Biochemist: An arginine projects from a helix of the bacterial sulfurtransferase TusA, and two glutamates of our starting nanobody pair with it.

The target sequence is: MPETNRLAAEGAVLDTSGLACPLPVLKARKALRDVAPGNILTIIATDPASVIDFRHFCDVSGNELVSQTESAGIFTYVIRRGEATAGKR

The starting nanobody is: DVQLVESGGGLVQPGGSLRLSCAASGFTLNDYEMGWFRQAPGKEREFIGAIEAGGGYTFYAVSEWGRFTISRDNSKNTLYLQMNSLRPEDTAVYYCAAGNDLIDVFLGGADYWGQGTLVTVSS

This is the structural model for those sequences.
């Protein structure tokens, strides 16, 4: 596991377990507004559709999907806040 | 004053297509989280899809996967809903909505709503 995975352990954690898509991504998008650029947010989700949702969100929002892992139906995403976080500005 | 006005509804045969428009006045559409909803007779209002302020992120209700596309034209301050492969079950009044929070828009709690445009899908 690269050095970026160690940074995930030091960042904020957002637990979206039990929430159906698109709510995990929408909550992560909102939480990222409070994360300084270059810092990470770790998201826990249980809806398998979240894999596609988080990839799409990161592809278009300027945030980096640093890692994506799954164990026992629990999905963990590590996202690095970009300079142009999705939003009104 | 903020206004949203939907247009483009009408009668269409099954398998047909329609493009709905939502013209915004009194604000810059690209500054708001925008969504499309519909309400069929006797049913609850149903979320179709949304596009974030600034335009980067768009998402849709699972039931509409692949048939509907949201887009915008900032020069005309207008939001669009392209509907393809229409079915009788798509018959409804279609609404656009604007808000400051995408979760609120998704959940039907947007601040501004249009009056709606009727789409009828029938042979």
């Amino acid at each position: 596991m690269p050095e970026t995975n160690r940074l995930a352990a030091e960042g904020a954690v957002l637990d979206t377990s039990g929430l159906a898509c698109p709510l995990p991504v929408l909550k992560a998008r909102k939480a990222l507004r409070d994360v300084a650029p270059g810092n990470i947010l770790t998201i826990i989700a249980t809806d398998p559709a979240s894999v596609i949702d988080f990839r799409h969100f990161c592809d278009v929002s300027g945030n980096e999907l640093v890692s994506q892992t799954e164990s026992a139906g629990i999905f963990t995403y590590v996202i690095r806040r970009g300079e142009a976080t999705a939003g009104k500005r | 004053d903020v206004q949203l006005v939907e247009s483009g509804g009408g009668l269409v045969q099954p398998g047909g297509s329609l493009r709905l428009s939502c013209a915004a006045s009194g604000f810059t559409l690209n500054d708001y989280e925008m969504g499309w909803f519909r309400q069929a007779p006797g049913k609850e209002r149903e979320f179709i899809g949304a596009i974030e302020a600034g335009g980067g992120y768009t998402f849709y209700a699972v039931s509409e996967w692949g048939r509907f596309t949201i887009s915008r034209d900032n020069s005309k301050n207008t939001l669009y809903l392209q509907m393809n492969s229409l079915r009788p079950e798509d018959t409804a009044v279609y609404y656009c909505a604007a808000g400051n929070d995408l979760i609120d828009v998704f959940l039907g709690g947007a601040d501004y709503w249009g009056q709606g445009t009727l789409v009828t899908v029938s042979s």

What surrounds that arginine?

Structural biologist: It is target Arg29, held by binder Glu33 in CDR1 and Glu52 in CDR2. Nearby, target Pro22, Leu23 and Leu26 form a hydrophobic patch covered by CDR2 and CDR3. All the structures and binding changes here are computed from predicted interfaces, not measured.

Biochemist: Take Gly56Ile/Asp101His. Gly56 in CDR2 grazes target Val60, and Asp101 in CDR3 forms a salt bridge with target Lys30. Does this variant retain less affinity than its parent?

Structural biologist: Yes, it is predicted to retain far less, and no reliable binding arrangement emerges. Histidine removes a negative charge facing lysine, while isoleucine may crowd or strain CDR2. Either could be responsible.

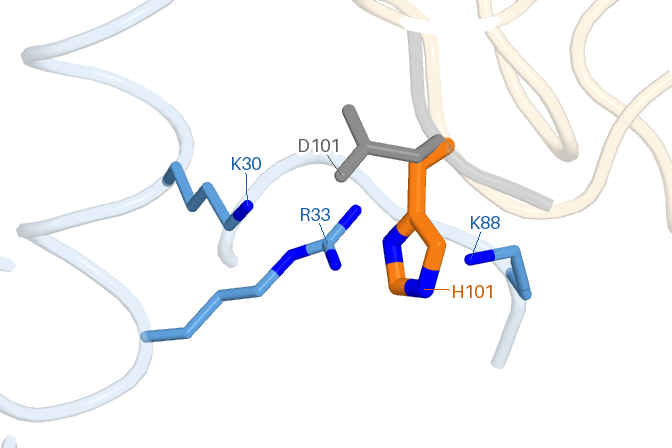
Asp101His is overlaid on the parent's pose, with the old side chain gray, the new one orange, and target Lys30, Arg33 and Lys88 blue. The close-ups each come from a single predicted structure, whose polar contacts are dashed; only those that persist from model to model count as bonds in the text.

Biochemist: Neither Ala53 in CDR2 nor Asn100 in CDR3 touches the target steadily. What's the verdict on Ala53Thr/Asn100Asp?

Structural biologist: Favourable: predicted binding improves, and this becomes the parent. Thr53 just reaches target Lys88, while Asp100 has no steady partner. The added negative charge may suit this basic surface, but neither substitution can take the credit alone.

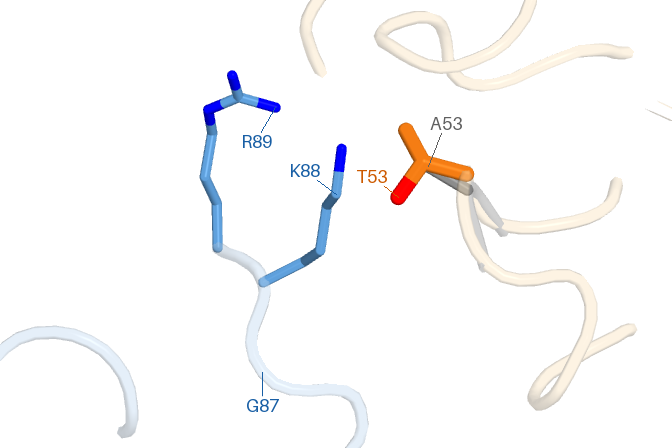
Ala53Thr is shown with target Gly87, Lys88 and Arg89.

Biochemist: Thr53 brushes target Lys88, and Leu102 in CDR3 rests against target Leu26 and Arg29. Is binding diminished in Thr53Ala/Leu102Arg?

Structural biologist: Yes, greatly diminished in the prediction, with no dependable complex. The starting design accommodates Ala53, so I suspect Arg102, which would put a positive charge beside the target's arginine.

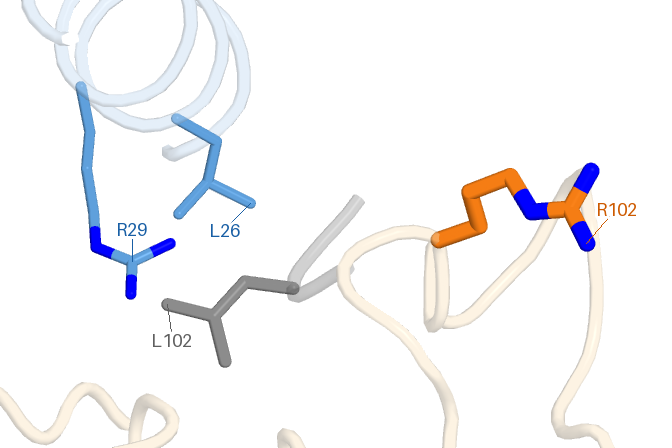
Leu102Arg is overlaid on the parent's pose beside target Leu26 and Arg29.

Biochemist: Asp31 in CDR1 grazes target Lys88, and Ile103 in CDR3 lies against target Leu26 and Lys27. Briefly, what is the expected effect of Asp31Tyr/Ile103Thr?

Structural biologist: It is expected to diminish binding sharply. Tyr31 finds no steady contact, and Thr103 only skims target Leu23 and Leu26. A smaller, polar threonine probably covers those leucines poorly, though losing the aspartate's charge could contribute.

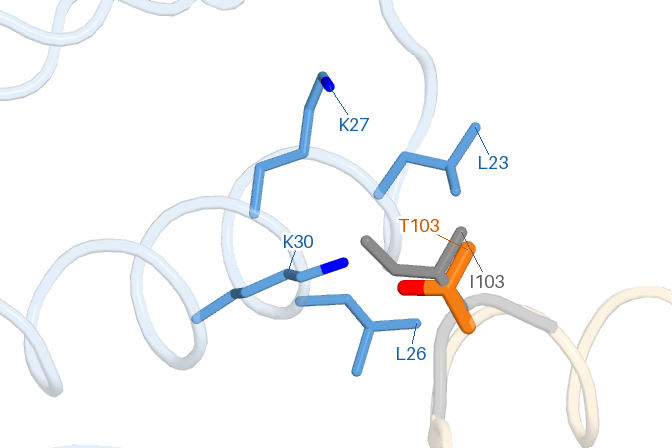
Ile103Thr is shown with target Leu23, Leu26, Lys27 and Lys30.

Biochemist: In CDR1, binder Leu29 has no steady target contact, and Asp31 has only that brush with target Lys88. Does Leu29Phe/Asp31Trp retain less affinity than the parent?

Structural biologist: No, it retains about the same predicted affinity, and the parent stays. Neither aromatic ring engages the target steadily, which suggests that these positions lie outside the working interface.

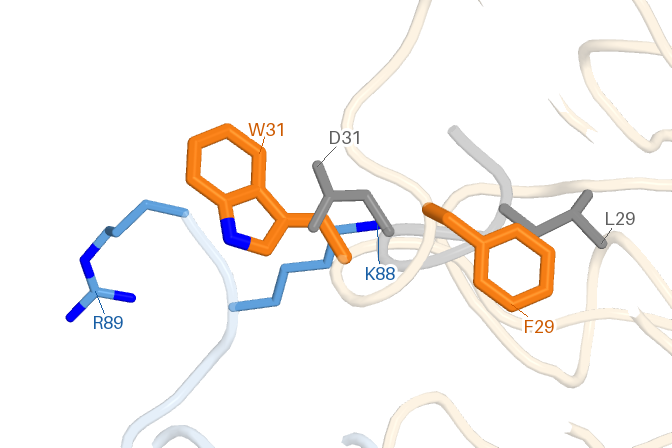
Leu29Phe/Asp31Trp is shown with target Lys88 and Arg89.

Biochemist: Binder Asn30 in CDR1 lacks a steady partner, while Ile103 meets target Leu26 and Lys27. What's the verdict on Asn30Glu/Ile103Met?

Structural biologist: Unfavourable, with much weaker modelled binding. Glu30 stays unengaged, Met103 lies against target Leu23 and Leu26, and binder Tyr57 gains a hydrogen bond to target Asp53. Those contacts don't explain the loss. Perhaps flexible methionine fits less snugly than branched isoleucine.

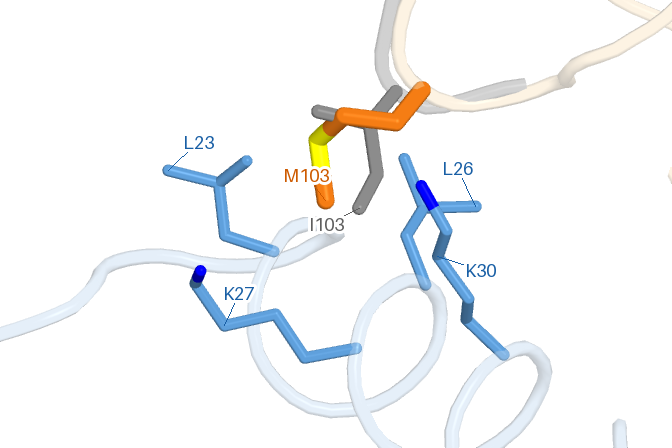
Ile103Met is shown with target Leu23, Leu26, Lys27 and Lys30.

Biochemist: Asp101 pairs with target Lys30, and Phe106 in CDR3 covers target Pro22, Leu23 and Leu26. Is binding diminished in Asp101Glu/Phe106Gly?

Structural biologist: Yes, predicted binding falls steeply, and the nanobody has no convincing placement. Glycine removes the ring covering the hydrophobic patch, and glutamate carries its charge farther from the backbone. Both could unsettle CDR3.

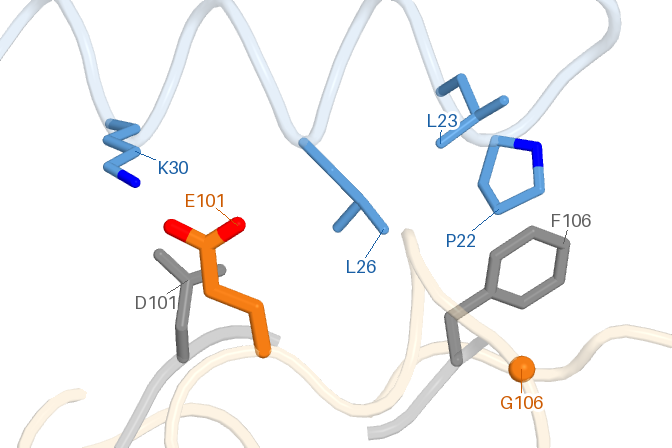
Asp101Glu/Phe106Gly is overlaid on the parent's pose beside target Pro22, Leu23, Leu26 and Lys30.

Biochemist: Ile103 and Phe106 share target Leu26, with target Lys27 beside the former and Pro22 and Leu23 under the latter. What is the expected effect of Ile103Pro/Phe106Ile?

Structural biologist: It is expected to weaken binding greatly, leaving the contacts uncertain. Both replacements are nonpolar, so shape probably matters too: proline constrains the backbone, and isoleucine lacks phenylalanine's broad, flat face.

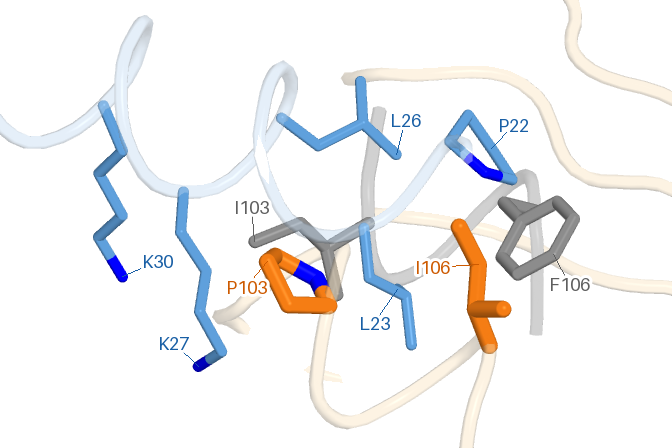
Ile103Pro/Phe106Ile is shown with target Pro22, Leu23, Leu26, Lys27 and Lys30.

Biochemist: Phe59 in CDR2 sits against target Pro22 and Leu26, while Leu107 in CDR3 has no steady contact. Does Phe59Ile/Leu107Gly retain less affinity than the parent?

Structural biologist: No, it is predicted to hold more, and becomes the new parent. Ile59 keeps target Pro22, and Gly107 remains unengaged. Binder Tyr57 now also leans on target Arg29, and Asp101 trades its salt bridge with target Lys30 for bridges to Arg29 and Arg33. Less bulk may let the loops settle around the arginines, though either substitution could cause that.

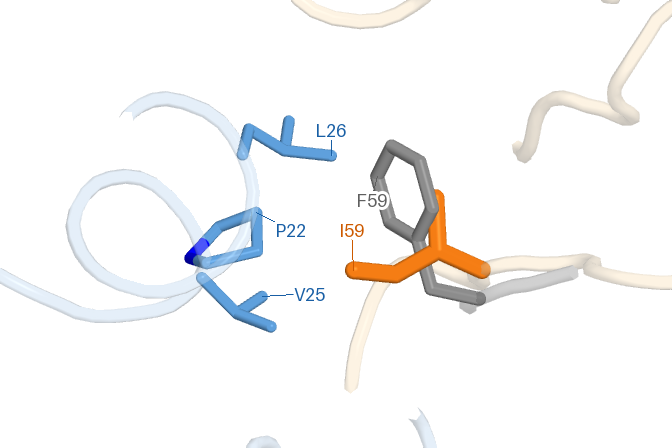
Phe59Ile is shown with target Pro22, Val25 and Leu26.

Biochemist: In this parent, Leu102 touches target Leu26 and Arg29, and Phe106 still covers the hydrophobic patch. What's the verdict on Leu102Phe/Phe106Tyr?

Structural biologist: Unfavourable, with far weaker computed binding and no trustworthy arrangement. Phenylalanine may be too bulky for the leucine's space, and tyrosine may bury a hydroxyl against nonpolar atoms.

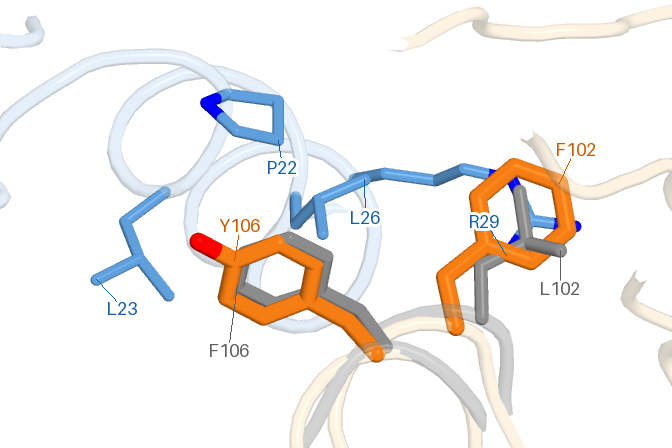
Leu102Phe/Phe106Tyr is shown with target Pro22, Leu23, Leu26 and Arg29.

Biochemist: Asp101 now bridges target Arg29 and Arg33 while resting on Lys30, and Leu102 adjoins target Leu26 and Arg29. Is binding diminished in Asp101Glu/Leu102Arg?

Structural biologist: Yes, severely, according to the prediction, which gives no reliable contacts. Arginine would add positive charge beside an already basic helix, and the longer glutamate may misalign the salt bridges.

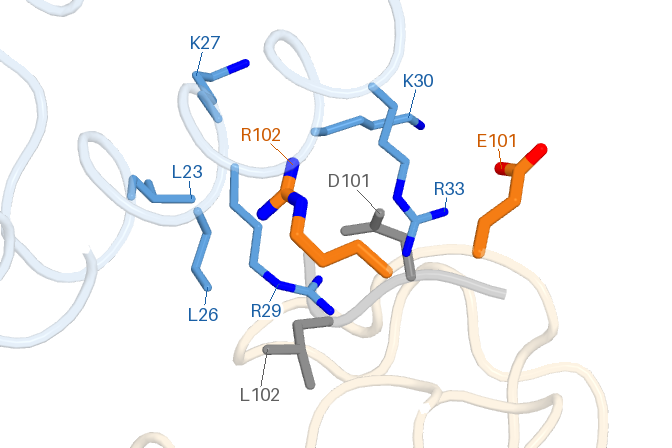
Asp101Glu/Leu102Arg is overlaid on the parent's pose beside target Leu26, Arg29, Lys30 and Arg33.

Biochemist: Binder Tyr57 in CDR2 nestles against target Arg29, His56, Phe57 and Val60, and Ile59 touches target Pro22. In short, what should Tyr57Phe/Ile59Leu do to binding?

Structural biologist: It is expected to diminish it greatly. Yet the new ring keeps the same neighbours, and Leu59 reaches target Pro22 and Leu26. Binder Ile103 gains target Lys30 and loses Leu23. These contacts don't readily explain so large a drop; the tyrosine hydroxyl or isoleucine's branching may matter.

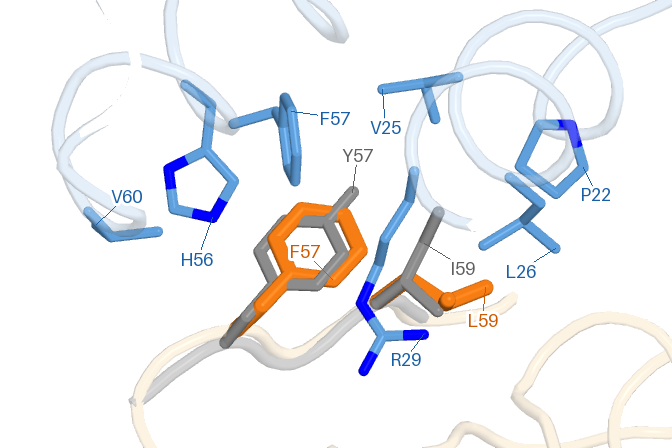
Tyr57Phe/Ile59Leu is shown with target Pro22, Leu26, Arg29, His56, Phe57 and Val60.

Biochemist: Gly56 skims target Val60, and Leu102 lies between target Leu26 and Arg29. Does Gly56Met/Leu102Gln retain less affinity than the parent?

Structural biologist: Yes, far less is predicted, with no well-defined complex. Glutamine would put a polar amide where leucine offers hydrocarbon, and methionine may need room that CDR2 lacks.

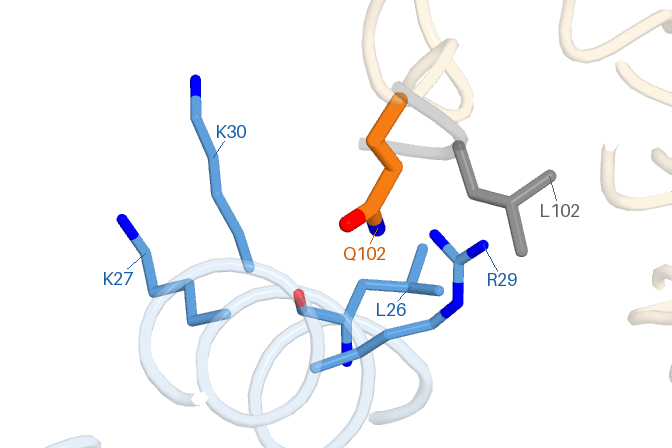
Leu102Gln is overlaid on the parent's pose beside target Leu26, Lys27, Arg29 and Lys30.

Biochemist: With Gly56 near target Val60 and Asp101 bridging target Arg29 and Arg33, what's the verdict on Gly56Val/Asp101Glu?

Structural biologist: Unfavourable: modelled binding is much weaker, and the placement is uncertain. Valine cannot easily adopt every backbone shape open to glycine. Glutamate again accompanies a loss, suggesting that length matters as well as charge, although its effect is not isolated.

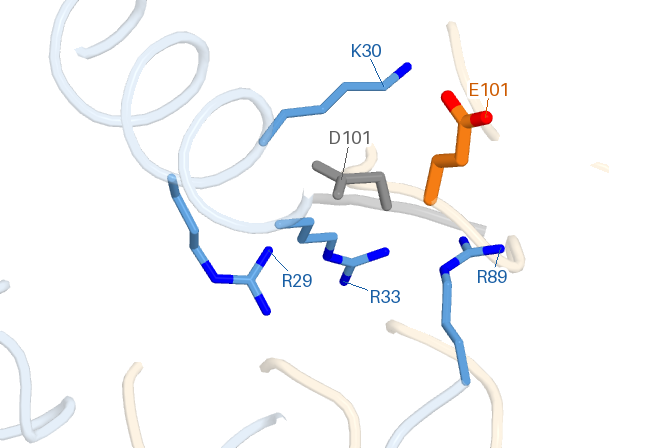
Asp101Glu is overlaid on the parent's pose beside target Arg29, Lys30, Arg33 and Arg89.

Biochemist: Ile59 and Phe106 both touch target Pro22, and the ring also covers target Leu23 and Leu26. Is binding diminished in Ile59Asp/Phe106Tyr?

Structural biologist: Yes, the predicted loss is large, with no dependable interface. Both substitutions bring polar groups to a nonpolar patch, where they would probably shed water without gaining partners.

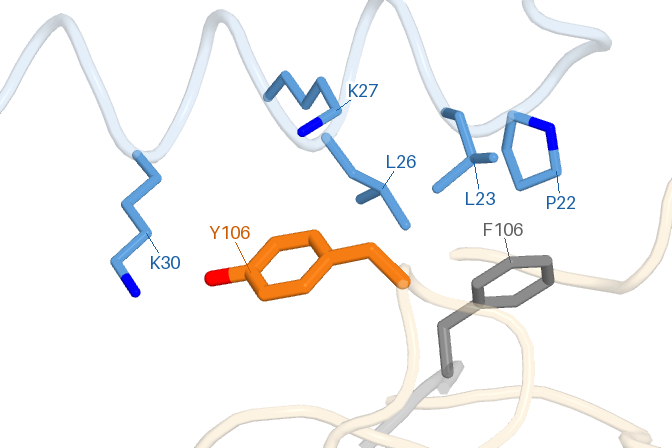
Phe106Tyr is overlaid on the parent's pose beside target Pro22, Leu23 and Leu26.

Biochemist: In the current parent, Thr53 rests against target Lys88, and Ile59 against target Pro22. What is the expected effect of Thr53Trp/Ile59Lys?

Structural biologist: Much weaker binding is expected, and no clear docking emerges. Tryptophan may overcrowd the edge of the interface, while lysine would replace a hydrophobic contact with positive charge near a basic surface.

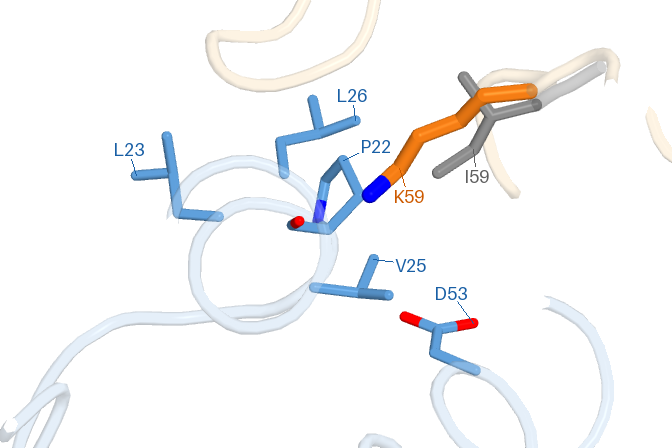
Ile59Lys is overlaid on the parent's pose beside target Pro22, Val25, Leu26 and Asp53.

Biochemist: Tyr57 and Leu102 both contact target Arg29, the tyrosine also meeting target His56, Phe57 and Val60, and the leucine target Leu26. Does Tyr57Lys/Leu102Lys retain less affinity than the parent?

Structural biologist: Yes, its computed affinity is far lower, with no credible arrangement. Two lysines would probably repel the target's arginine while giving up the aromatic and aliphatic packing around it.

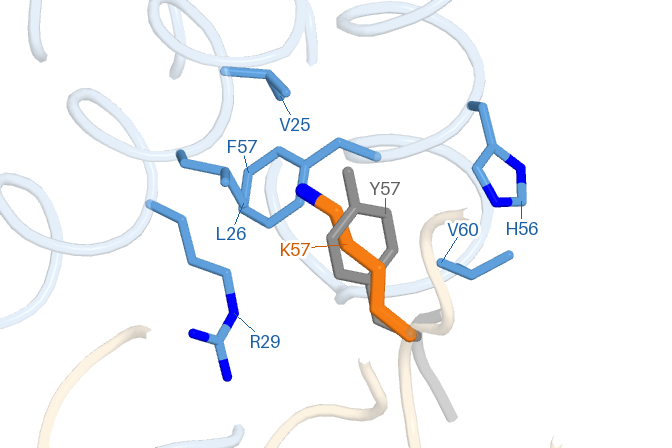
Tyr57Lys is overlaid on the parent's pose beside target Arg29, His56, Phe57 and Val60.

Biochemist: Ile59 meets target Pro22, and Leu102 meets target Leu26 and Arg29. What's the verdict on Ile59Phe/Leu102Phe?

Structural biologist: Unfavourable, with much weaker predicted binding and unresolved contacts. Earlier parents accommodate Phe59, so crowding by Phe102 is the likelier cause, though the reversion may add to it.

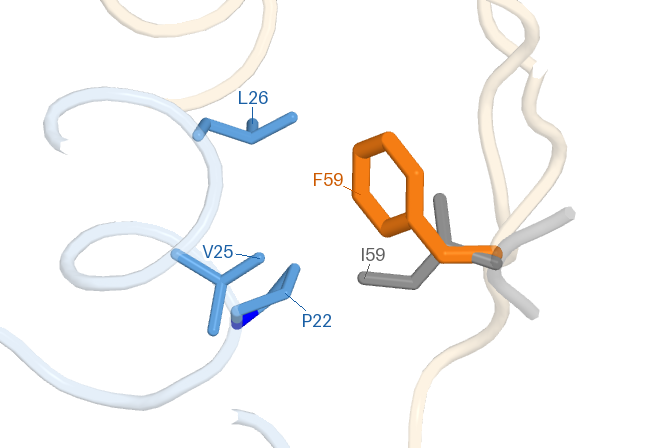
Ile59Phe is shown with target Pro22, Val25 and Leu26.

Biochemist: Glu52 pairs with target Arg29, and Asp101 with target Arg29 and Arg33. Is binding diminished in Glu52Lys/Asp101Asn?

Structural biologist: Yes, heavily diminished in the prediction, and the nanobody cannot be placed with confidence. Reversing one charge and neutralizing another probably dismantles much of the acidic cradle around the target's arginines.

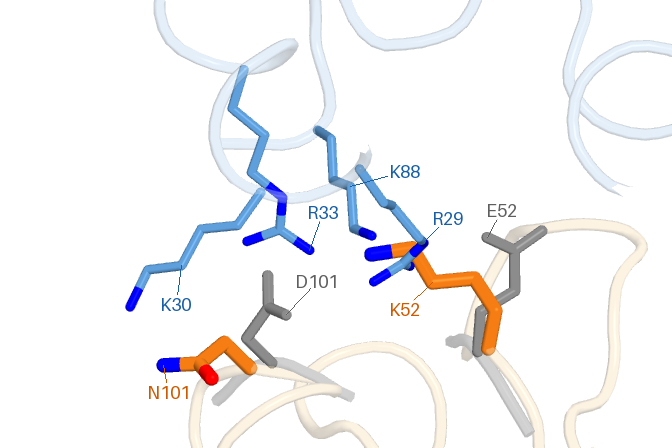
Glu52Lys/Asp101Asn is overlaid on the parent's pose beside target Arg29, Lys30, Arg33 and Lys88.

Biochemist: Which design comes out best overall?

Structural biologist: The one carrying Ala53Thr/Phe59Ile/Asn100Asp/Leu107Gly. It is predicted to bind far better than the starting nanobody, with moderate confidence in its modelled interface.

Its sequence is: DVQLVESGGGLVQPGGSLRLSCAASGFTLNDYEMGWFRQAPGKEREFIGAIETGGGYTIYAVSEWGRFTISRDNSKNTLYLQMNSLRPEDTAVYYCAAGDDLIDVFGGGADYWGQGTLVTVSS

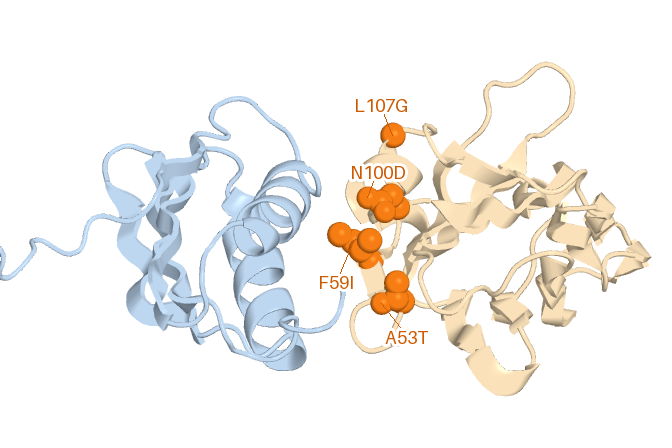
The whole final complex shows the target in pale blue and the binder in pale orange, with side chains that differ from the start as orange spheres.

Biochemist: What does this target want from a binder?

Structural biologist: The predictions favour acidic side chains around its basic helix. Binder Glu33, Glu52 and Asp101 converge on target Arg29. Glu33 and Asp101 also engage target Arg33, and Glu33 reaches target Lys88, which binder Thr53 touches too.

Beside those charges, they favour closely fitted hydrophobic packing. Binder Leu102, Ile103 and Phe106 surround target Leu26, Ile59 sits on target Pro22, and Tyr57 spans target Arg29, His56, Phe57 and Val60.

They disfavour positive or polar replacements at the binder's nonpolar contacts, loss of its interface acids, and added bulk at Gly56 or Leu102. Even variants with conservative substitutions in this core fare poorly, whereas binder positions 29 and 31 tolerate large rings. Because the substitutions come in pairs, each position's preference remains an inference.